# Changing an antibody Fv against a bacterial VOC family protein

The target is a bacterial VOC family protein: MLGGAQPVAFLAITDVERAKAFYGDVLGLRLISDDPFALVFDLAGVSLRLQKLREFLPHSFTSLGWQVDDATAVIVALRARGVEFERYGFIEQDADGLWTAPGGTRVAWFKDPDGNLLSLTQHAAG

The starting Fv, numbered sequentially along each chain: VH: QITLKESGPTLVKPTQTLTLTCTFSGFSFSFSLYVDSWIRQPPGKALEWLALILFWDGKRNNPSLKSRLTVTKDTSKNQVVLTMTNMDPVDTATYYCARTEISPTRSYWGQGTLVTVSS VL: DIQMTQSPSSLSTSVGDRVTITCRASQGVDRFLAWYQQKPGKAPKLLIYEASNLASGVASRFSGSGSGTDFTFTISSLQPEDVATYFCQQHSGGSLTFGQGTKLEIK

Predicted structure:
Amino acid sequence: MLGGAQPVAFLAITDVERAKAFYGDVLGLRLISDDPFALVFDLAGVSLRLQKLREFLPHSFTSLGWQVDDATAVIVALRARGVEFERYGFIEQDADGLWTAPGGTRVAWFKDPDGNLLSLTQHAAG
Amino acid sequence: QITLKESGPTLVKPTQTLTLTCTFSGFSFSFSLYVDSWIRQPPGKALEWLALILFWDGKRNNPSLKSRLTVTKDTSKNQVVLTMTNMDPVDTATYYCARTEISPTRSYWGQGTLVTVSS
Amino acid sequence: DIQMTQSPSSLSTSVGDRVTITCRASQGVDRFLAWYQQKPGKAPKLLIYEASNLASGVASRFSGSGSGTDFTFTISSLQPEDVATYFCQQHSGGSLTFGQGTKLEIK
């Protein structure tokens, strides 16, 4: 039943202009609308609703991620736009902040201005 | 309330294998990225890290003890298990388990269990 | 394997004094260093994470600084309840190691 329905993704934000700058200018997503309750961005054909909250405590798990063909190239581009990638110490990450999982999948983490944890994933060649 | 509890034998003989279980409770919401560790402390001495297991089941053992240690995880039972072979009186210590978020703002420790190795 | 050398091994000082404990890593650990307090018979308690961040519920008289190989832990004004052993711990590169500890007493 829901398998054919268009999904909607949700995150929380606390500052509209800051979120517009990050998701629009830094990440390059297209702004669809700005209503009293949310910013809406186009997320590769899925609506991303950034819900406007007065307060928000972000989760420690990944809230949204992108699959990319070349994680290093995307990291370089995002860092040039002011994104800092997370370094944890407990896991082995290269100079770009990439962790290589068993099987060769590569993951890097970064946060939005409200602390939502985001990720890039490059799957192993297959 | 989040708690960790170490369980297992408190007295072992030299050459025997020690098996300790850490049971986690009160984790109603997962910390998606965490590290589970075993640490020991001989009476009156420093803390010594033994082993860790990462959120994706990656494992690391203290190199000075590497062949003696096995760490495993059973997520269905909320348990992490340490096995340490060929126990010796110098291994007498309080053994702790701990869970730390990978962005390490929080660290939870068990109360510790004293394991005595003697004839 | 990363060795952590902590100094001093013991310290006796007066209530209200500033306490300073140092920790040196045998190779760079970035900011991935924690400070723990341990009272007799108790599990260690996290005070400082990632070199300089105060853990939740920890008094503001505790602080930490440093990066790379040299780290400092400070109690700005020693209180009677701060009598404990203090440990630094690195968590860089998939390993953990502790300093040997600093036993803090009030004279």

All structures and effects described here are a model's predictions, unverified by experiment.

## Step 1: VH Leu54Val/Trp56Met

The predicted consequence of VH Leu54Val/Trp56Met is greatly strengthened binding. In CDR-H2, Val54 keeps leucine's contact with target Ile91 and adds Trp99. VH Met56 still meets target Trp99 but trades Pro102 for Ala101 and Thr105. Between them, VH Phe55 gains target Trp109, although VH Ser103 eases away from target Tyr88. Smaller hydrophobic side chains may let the loop settle closer. Both changes carry forward in the new incumbent.

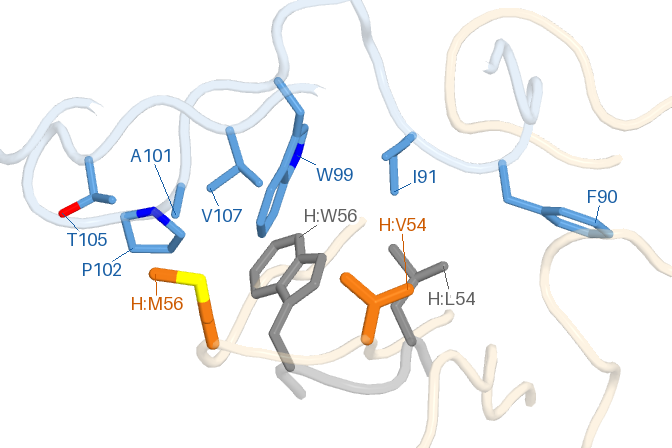
VH Leu54Val/Trp56Met, with old side chains in gray, new ones in orange and target residues, including Ile91, Trp99 and Ala101, in blue. In every panel, a dashed line is a polar contact in that particular model; the text counts only contacts that most of the models share.

## Step 2: VL Phe32Leu/Gly93Asp

The VL Phe32Leu/Gly93Asp variant's affinity is estimated to be far below the incumbent's. VL Phe32 lay against target Arg87, Tyr88 and Gly89, while VL Gly93 shared a backbone hydrogen bond with that glycine. The variant cannot be placed reliably, so damage from losing the ring or adding the charge is only an inference.

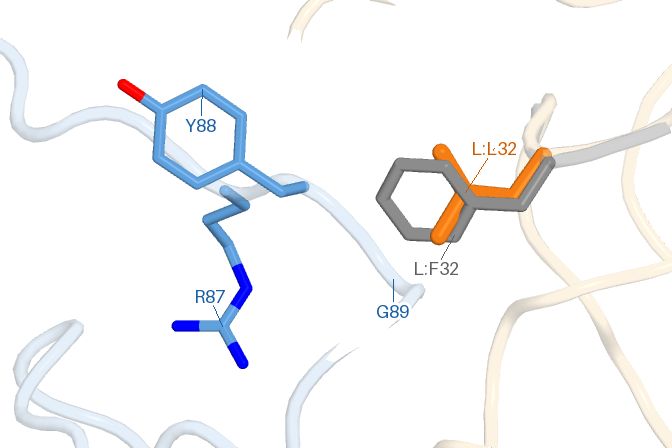
VL Phe32Leu, laid onto the earlier pose beside target Arg87, Tyr88 and Gly89.

## Step 3: VH Ser103Asp and VL Asp30Glu

With VH Ser103Asp and VL Asp30Glu, the binder is predicted to be comparable to the incumbent. In CDR-H3, Asp103 forms a salt bridge with target Lys111 but also approaches the negative Glu86, so attraction and repulsion may cancel. VL Glu30 only grazes target Arg87. Neither change is kept.

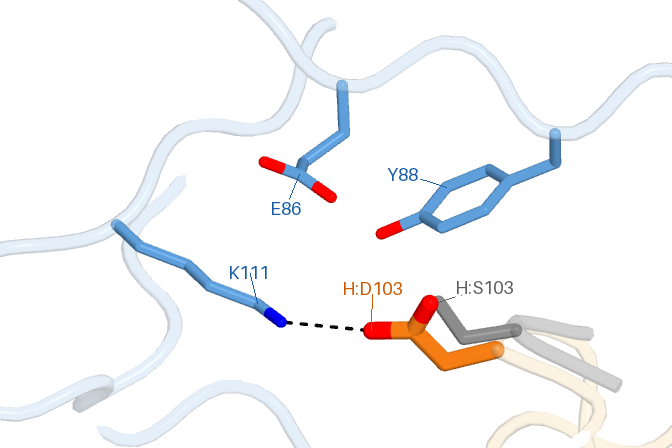
VH Ser103Asp with target Glu86, Tyr88 and Lys111.

## Step 4: VH Phe55Pro/Ser103Asp

Relative to the incumbent, VH Phe55Pro/Ser103Asp is expected to bind worse. VH Pro55 retains target Trp99 but loses Trp109, which VH Leu33 now meets. VH Asp103 has the same charged neighbours as in step 3, making proline the likelier cause: it removes an aromatic face and constrains the backbone.

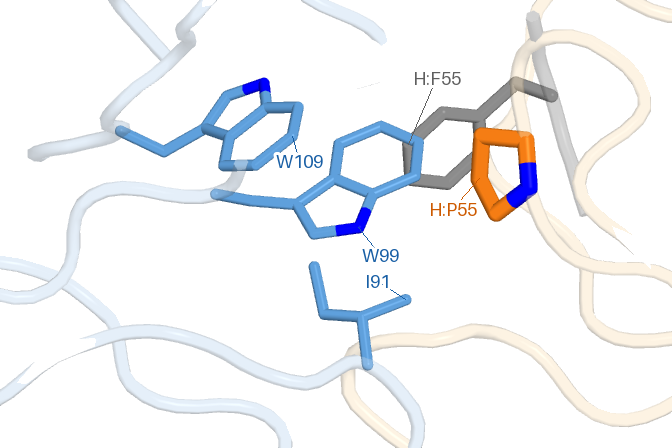
VH Phe55Pro with target Ile91, Trp99 and Trp109.

## Step 5: VH Ser32Met/Ser103Tyr and VL Ser92Leu/Leu96Ile

The model estimates that VH Ser32Met/Ser103Tyr with VL Ser92Leu/Leu96Ile diminishes binding. VH Met32 reaches target Phe61 and VH Tyr103 reaches target Ser60, while the VL positions keep their contacts. However, VH Met56, Ile102 and Pro104 lose target Thr105, Ile91 and Phe90, respectively. Gains at the rim seem not to repay losses nearer the centre.

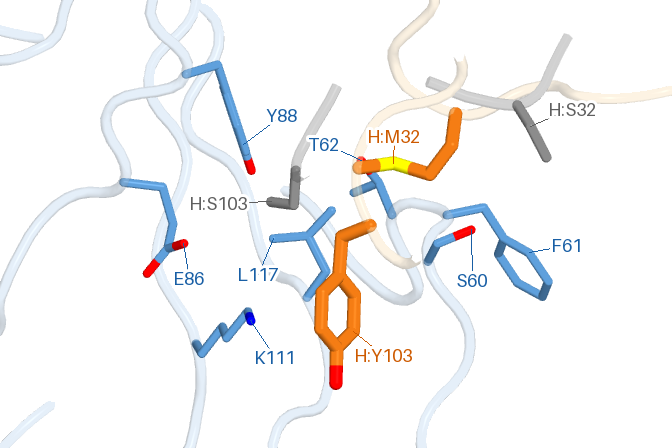
VH Ser32Met/Ser103Tyr near target Ser60, Phe61 and Tyr88.

## Step 6: VH Leu33Ile/Asp57Glu/Ile102Leu and VL Phe32Ile

The computed consequence of VH Leu33Ile/Asp57Glu/Ile102Leu with VL Phe32Ile is much weaker binding. No dependable complex emerges. VH Leu33 and Asp57 had only glancing contacts, whereas VH Ile102 sat against target Tyr88, Phe90 and Ile91. Loss of the VL Phe32 ring, shared with step 2, is a plausible cause but is not isolated.

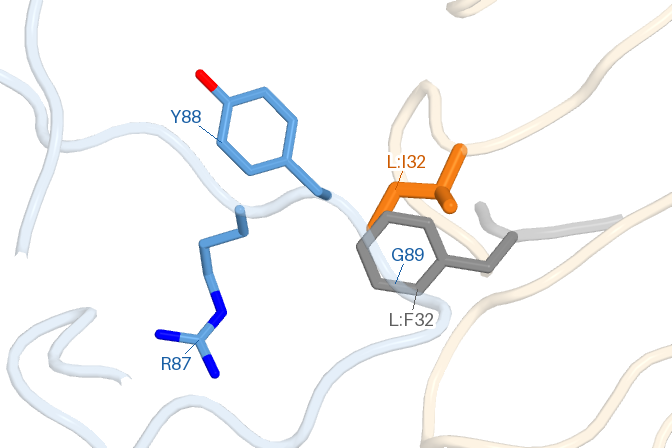
VL Phe32Ile with target Arg87, Tyr88 and Gly89.

## Step 7: VL Phe32Glu/His91Gln

Affinity with VL Phe32Glu/His91Gln is estimated to be much lower than the incumbent's. In CDR-L3, His91 hydrogen-bonded to the backbone of target Tyr88 and Phe90 and rested against Gly89 and Phe90. Replacing two rings with flexible polar side chains probably removes support for this target loop, though the variant's position is too uncertain to tell.

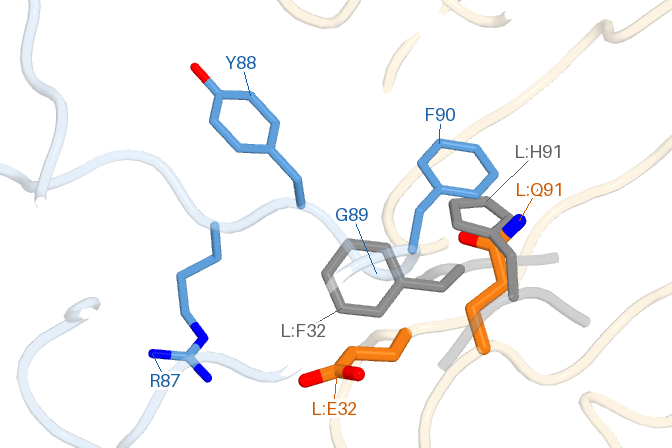
VL Phe32Glu/His91Gln along target Arg87 to Phe90.

## Step 8: VH Val35Leu/Met56Phe/Glu101Phe and VL His91Ile

The binder with VH Val35Leu/Met56Phe/Glu101Phe and VL His91Ile is predicted to be a far weaker hit than the incumbent. VH Val35, VL His91 and, marginally, VH Glu101 all bordered target Phe90. Added bulk could crowd that ring, and VH Phe56 may fit target Trp99 less well than pliable methionine. Without a trustworthy structure, these remain guesses.

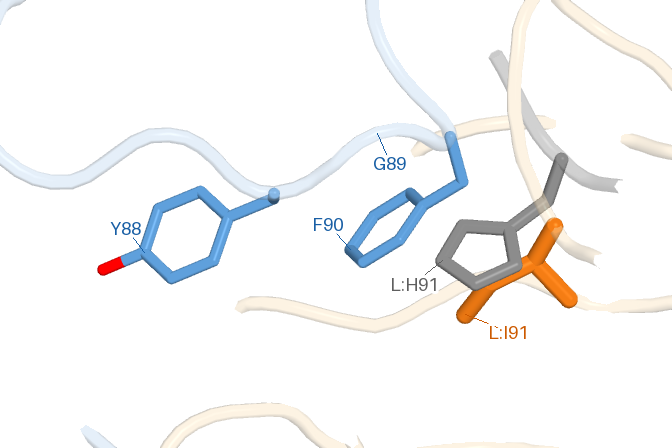
VL His91Ile with target Tyr88, Gly89 and Phe90.

## Step 9: VH Ile102Leu/Pro104Gly and VL Gly93Arg/Leu96Val

Relative to the incumbent, VH Ile102Leu/Pro104Gly with VL Gly93Arg/Leu96Val is expected to bind better. VH Leu102 keeps target Tyr88 and Ile91 but releases Phe90, which VH Gly104 only brushes. The smaller VL Val96 still meets that ring, and VH Leu33 gains target Trp109. VL Arg93 preserves the backbone hydrogen bond to target Gly89, so that bond does not require glycine on the binder's side.

Target Phe90 may benefit from a roomier pocket, but no single change can take the credit. All four carry forward in the new incumbent.

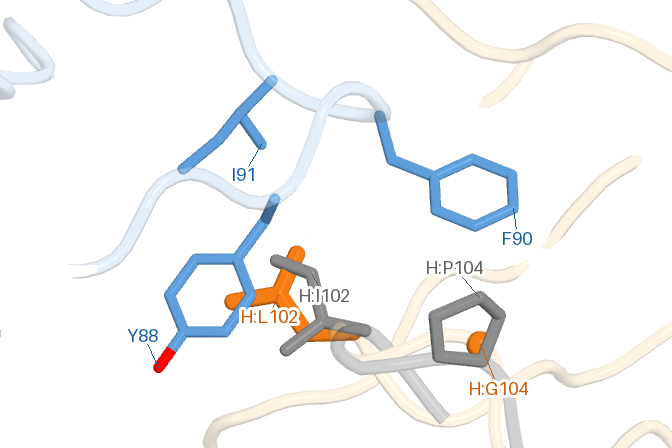
VH Ile102Leu/Pro104Gly with target Tyr88, Phe90 and Ile91.

## Step 10: VH Met56Lys/Asp57Ile and VL Ser92Thr/Val96Leu

The model estimates that VH Met56Lys/Asp57Ile with VL Ser92Thr/Val96Leu sharply diminishes binding. VH Lys56 gives up methionine's contacts with target Trp99, Ala101 and Thr105, and VH Val54 also loses that tryptophan. VH Ile57 gains target Pro102, while both VL positions keep their partners. A charged side chain probably suits this largely nonpolar patch poorly.

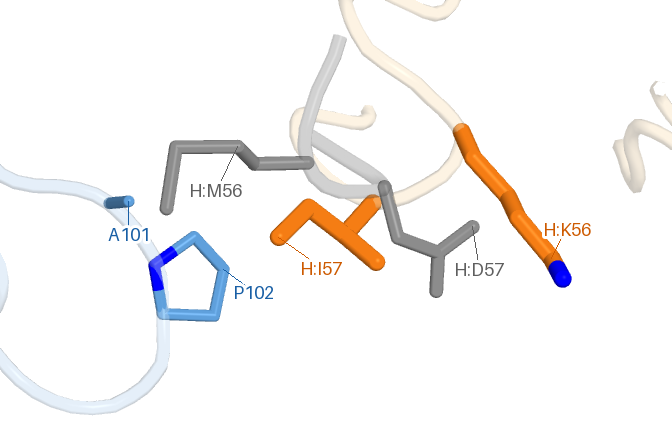
VH Met56Lys/Asp57Ile near target Ala101 and Pro102, with the old binder laid onto the new pose.

## Step 11: VH Val35Leu/Phe55Met/Gly58Met/Leu102Val

The modelled consequence of VH Val35Leu/Phe55Met/Gly58Met/Leu102Val is severely weakened binding. VH Leu35 and Val102 keep their partners, but CDR-H2 loses much of its hold. VH Met55 makes no lasting contact, and VH Val54 and Met56 both leave target Trp99. VH Met58 now lies against target Trp99 and Pro102, perhaps displacing its neighbours.

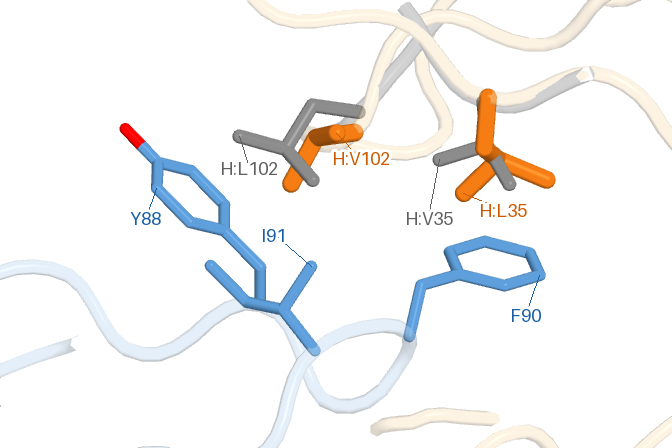
VH Val35Leu/Leu102Val with target Tyr88, Phe90 and Ile91.

## Step 12: VH Phe55Trp and VL Ser92Lys

The estimated affinity with VH Phe55Trp and VL Ser92Lys is lower than the incumbent's. VH Trp55 still spans target Trp99 and Trp109, but VH Val54 loses target Ile91 and VH Met56 loses target Thr105, suggesting that the larger ring shifts the loop. VL Lys92 stays peripheral. VL Arg93 gains a salt bridge to target Glu92 but also nears the positive Arg87.

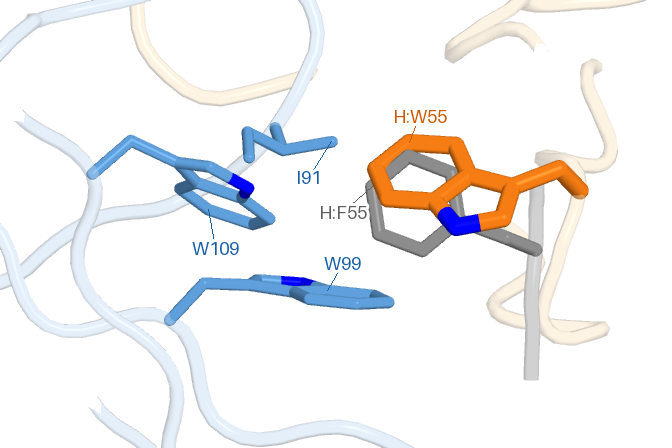
VH Phe55Trp with target Ile91, Trp99 and Trp109.

## Step 13: VH Leu102Trp/Ser103Met

With VH Leu102Trp/Ser103Met, the binder is predicted to be a much weaker hit than the incumbent. Both positions keep their partners, while VH Trp102 adds target Trp109 and VH Met103 adds target Ser60. The contacts do not explain the result, a reminder that touching more of the target need not help.

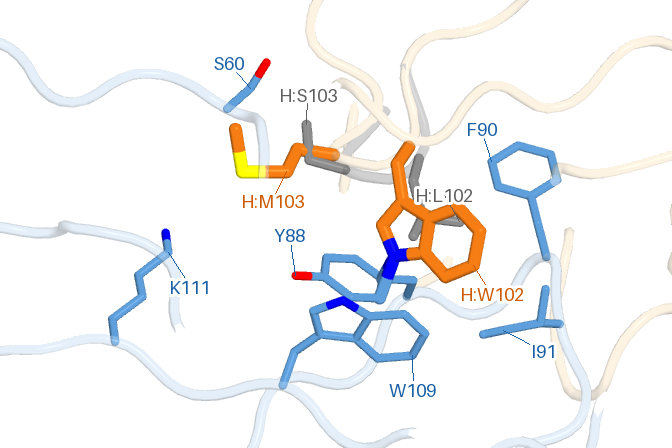
VH Leu102Trp/Ser103Met near target Ser60, Tyr88, Ile91 and Trp109.

## Step 14: VH Asp57Glu and VL Arg31Tyr

Compared with the incumbent, VH Asp57Glu with VL Arg31Tyr is expected to bind worse. Either acid at VH position 57 merely skims target Pro102. VL Tyr31 loses arginine's hydrogen bond to the backbone of target Arg87, which seems the likelier cause.

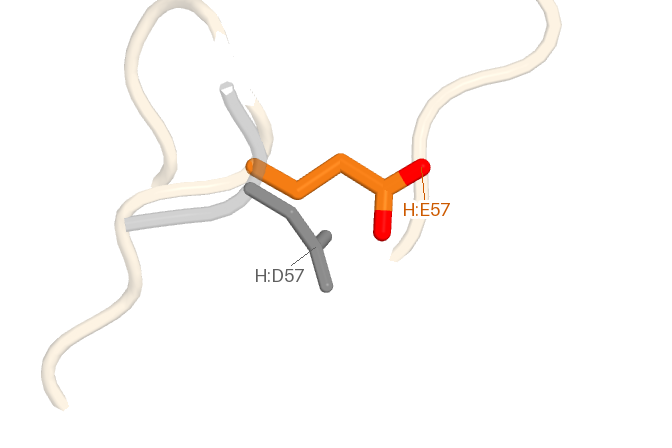
VH Asp57Glu, with no target residue near enough to draw.

## Step 15: VH Phe55Trp and VL Ser92Met

The model estimates that VH Phe55Trp with VL Ser92Met reduces binding. VL Met92, like serine, hardly meets target Gly89. As in step 12, VH Trp55 keeps both target tryptophans while VH Val54 loses target Ile91. The repetition supports the inference that tryptophan is too large here.

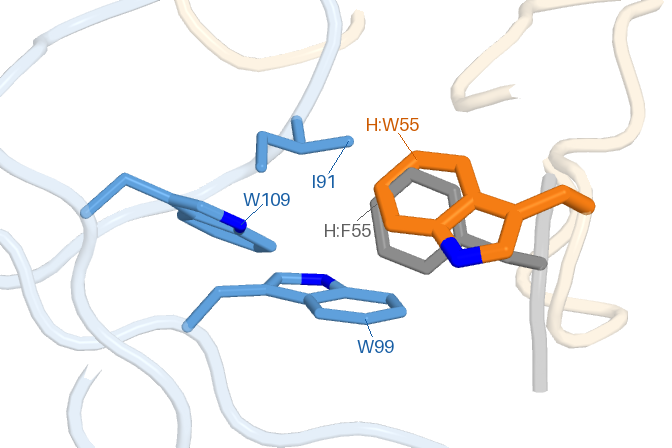
VH Phe55Trp beside target Ile91, Trp99 and Trp109.

## Step 16: VH Val35Leu/Asp57Val/Gly104Ile and VL His91Trp

The predicted consequence of VH Val35Leu/Asp57Val/Gly104Ile with VL His91Trp is greatly weakened binding. The model settles on no convincing arrangement. Apart from the peripheral VH Val57, each change enlarges a residue bordering target Phe90, so an overfilled pocket is plausible.

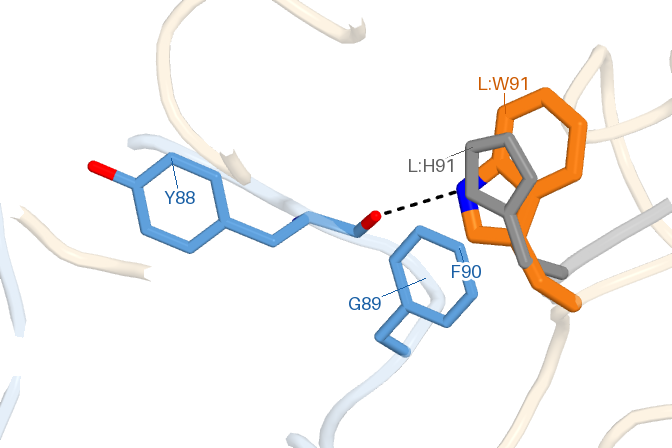
VL His91Trp with target Tyr88, Gly89 and Phe90.

## Step 17: VH Phe29Leu/Val54Ala

The VH Phe29Leu/Val54Ala variant's affinity is estimated to be below the incumbent's. VH position 29 has no persistent target contact in either form, though it could influence loop shape. VH Ala54 loses target Trp99 and scarcely reaches Ile91, suggesting that alanine is too short.

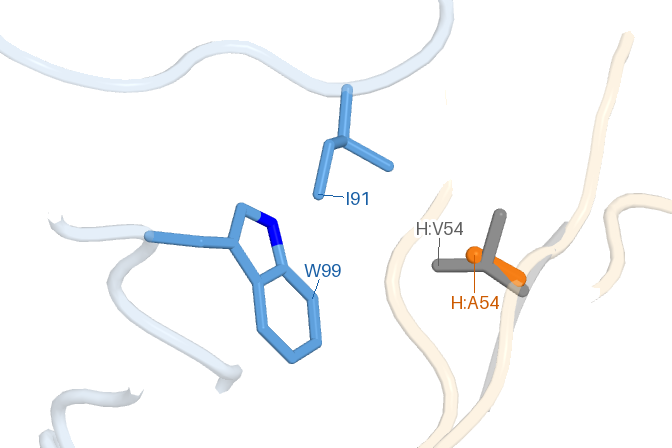
VH Val54Ala with target Ile91 and Trp99.

## VH Leu54Val/Trp56Met/Ile102Leu/Pro104Gly and VL Gly93Arg/Leu96Val

The best design combines steps 1 and 9. It is predicted to bind far better than the start, with moderate confidence in its modelled interface.

Its sequence is: VH: QITLKESGPTLVKPTQTLTLTCTFSGFSFSFSLYVDSWIRQPPGKALEWLALIVFMDGKRNNPSLKSRLTVTKDTSKNQVVLTMTNMDPVDTATYYCARTELSGTRSYWGQGTLVTVSS VL: DIQMTQSPSSLSTSVGDRVTITCRASQGVDRFLAWYQQKPGKAPKLLIYEASNLASGVASRFSGSGSGTDFTFTISSLQPEDVATYFCQQHSRGSVTFGQGTKLEIK

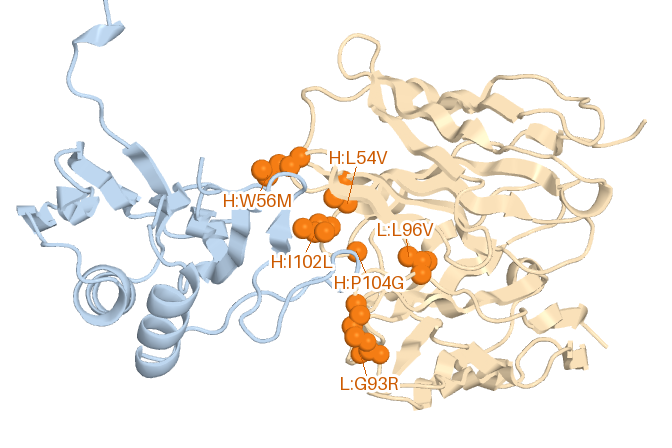
The final complex, with the target pale blue, the binder pale orange and side chains that differ from the start as orange spheres.

## What this target wants

The predictions favor a hold on two neighbouring surfaces, though preferences at single positions are inferred from grouped changes. The first is the target loop from Arg87 to Ile91. VL Arg31 and the backbone of VL positions 91, 93 and 94 supply hydrogen bonds, while VL Phe32 and His91 supply rings. Every variant replacing either ring fares far worse. Around target Phe90, the model favors small or modest residues: VH Val35, Thr100 and Gly104, and VL Val96. A medium aliphatic side chain, VH Leu102, covers target Tyr88 and Ile91.

The second is the patch around target Trp99 and Trp109. Here the predictions favor a compact hydrophobic VH Val54, an aromatic VH Phe55 and a flexible, nonpolar VH Met56. They discourage charge at VH position 56, a larger ring at VH position 55, extra bulk around target Tyr88 and Phe90, and trading central packing for contacts at the rim.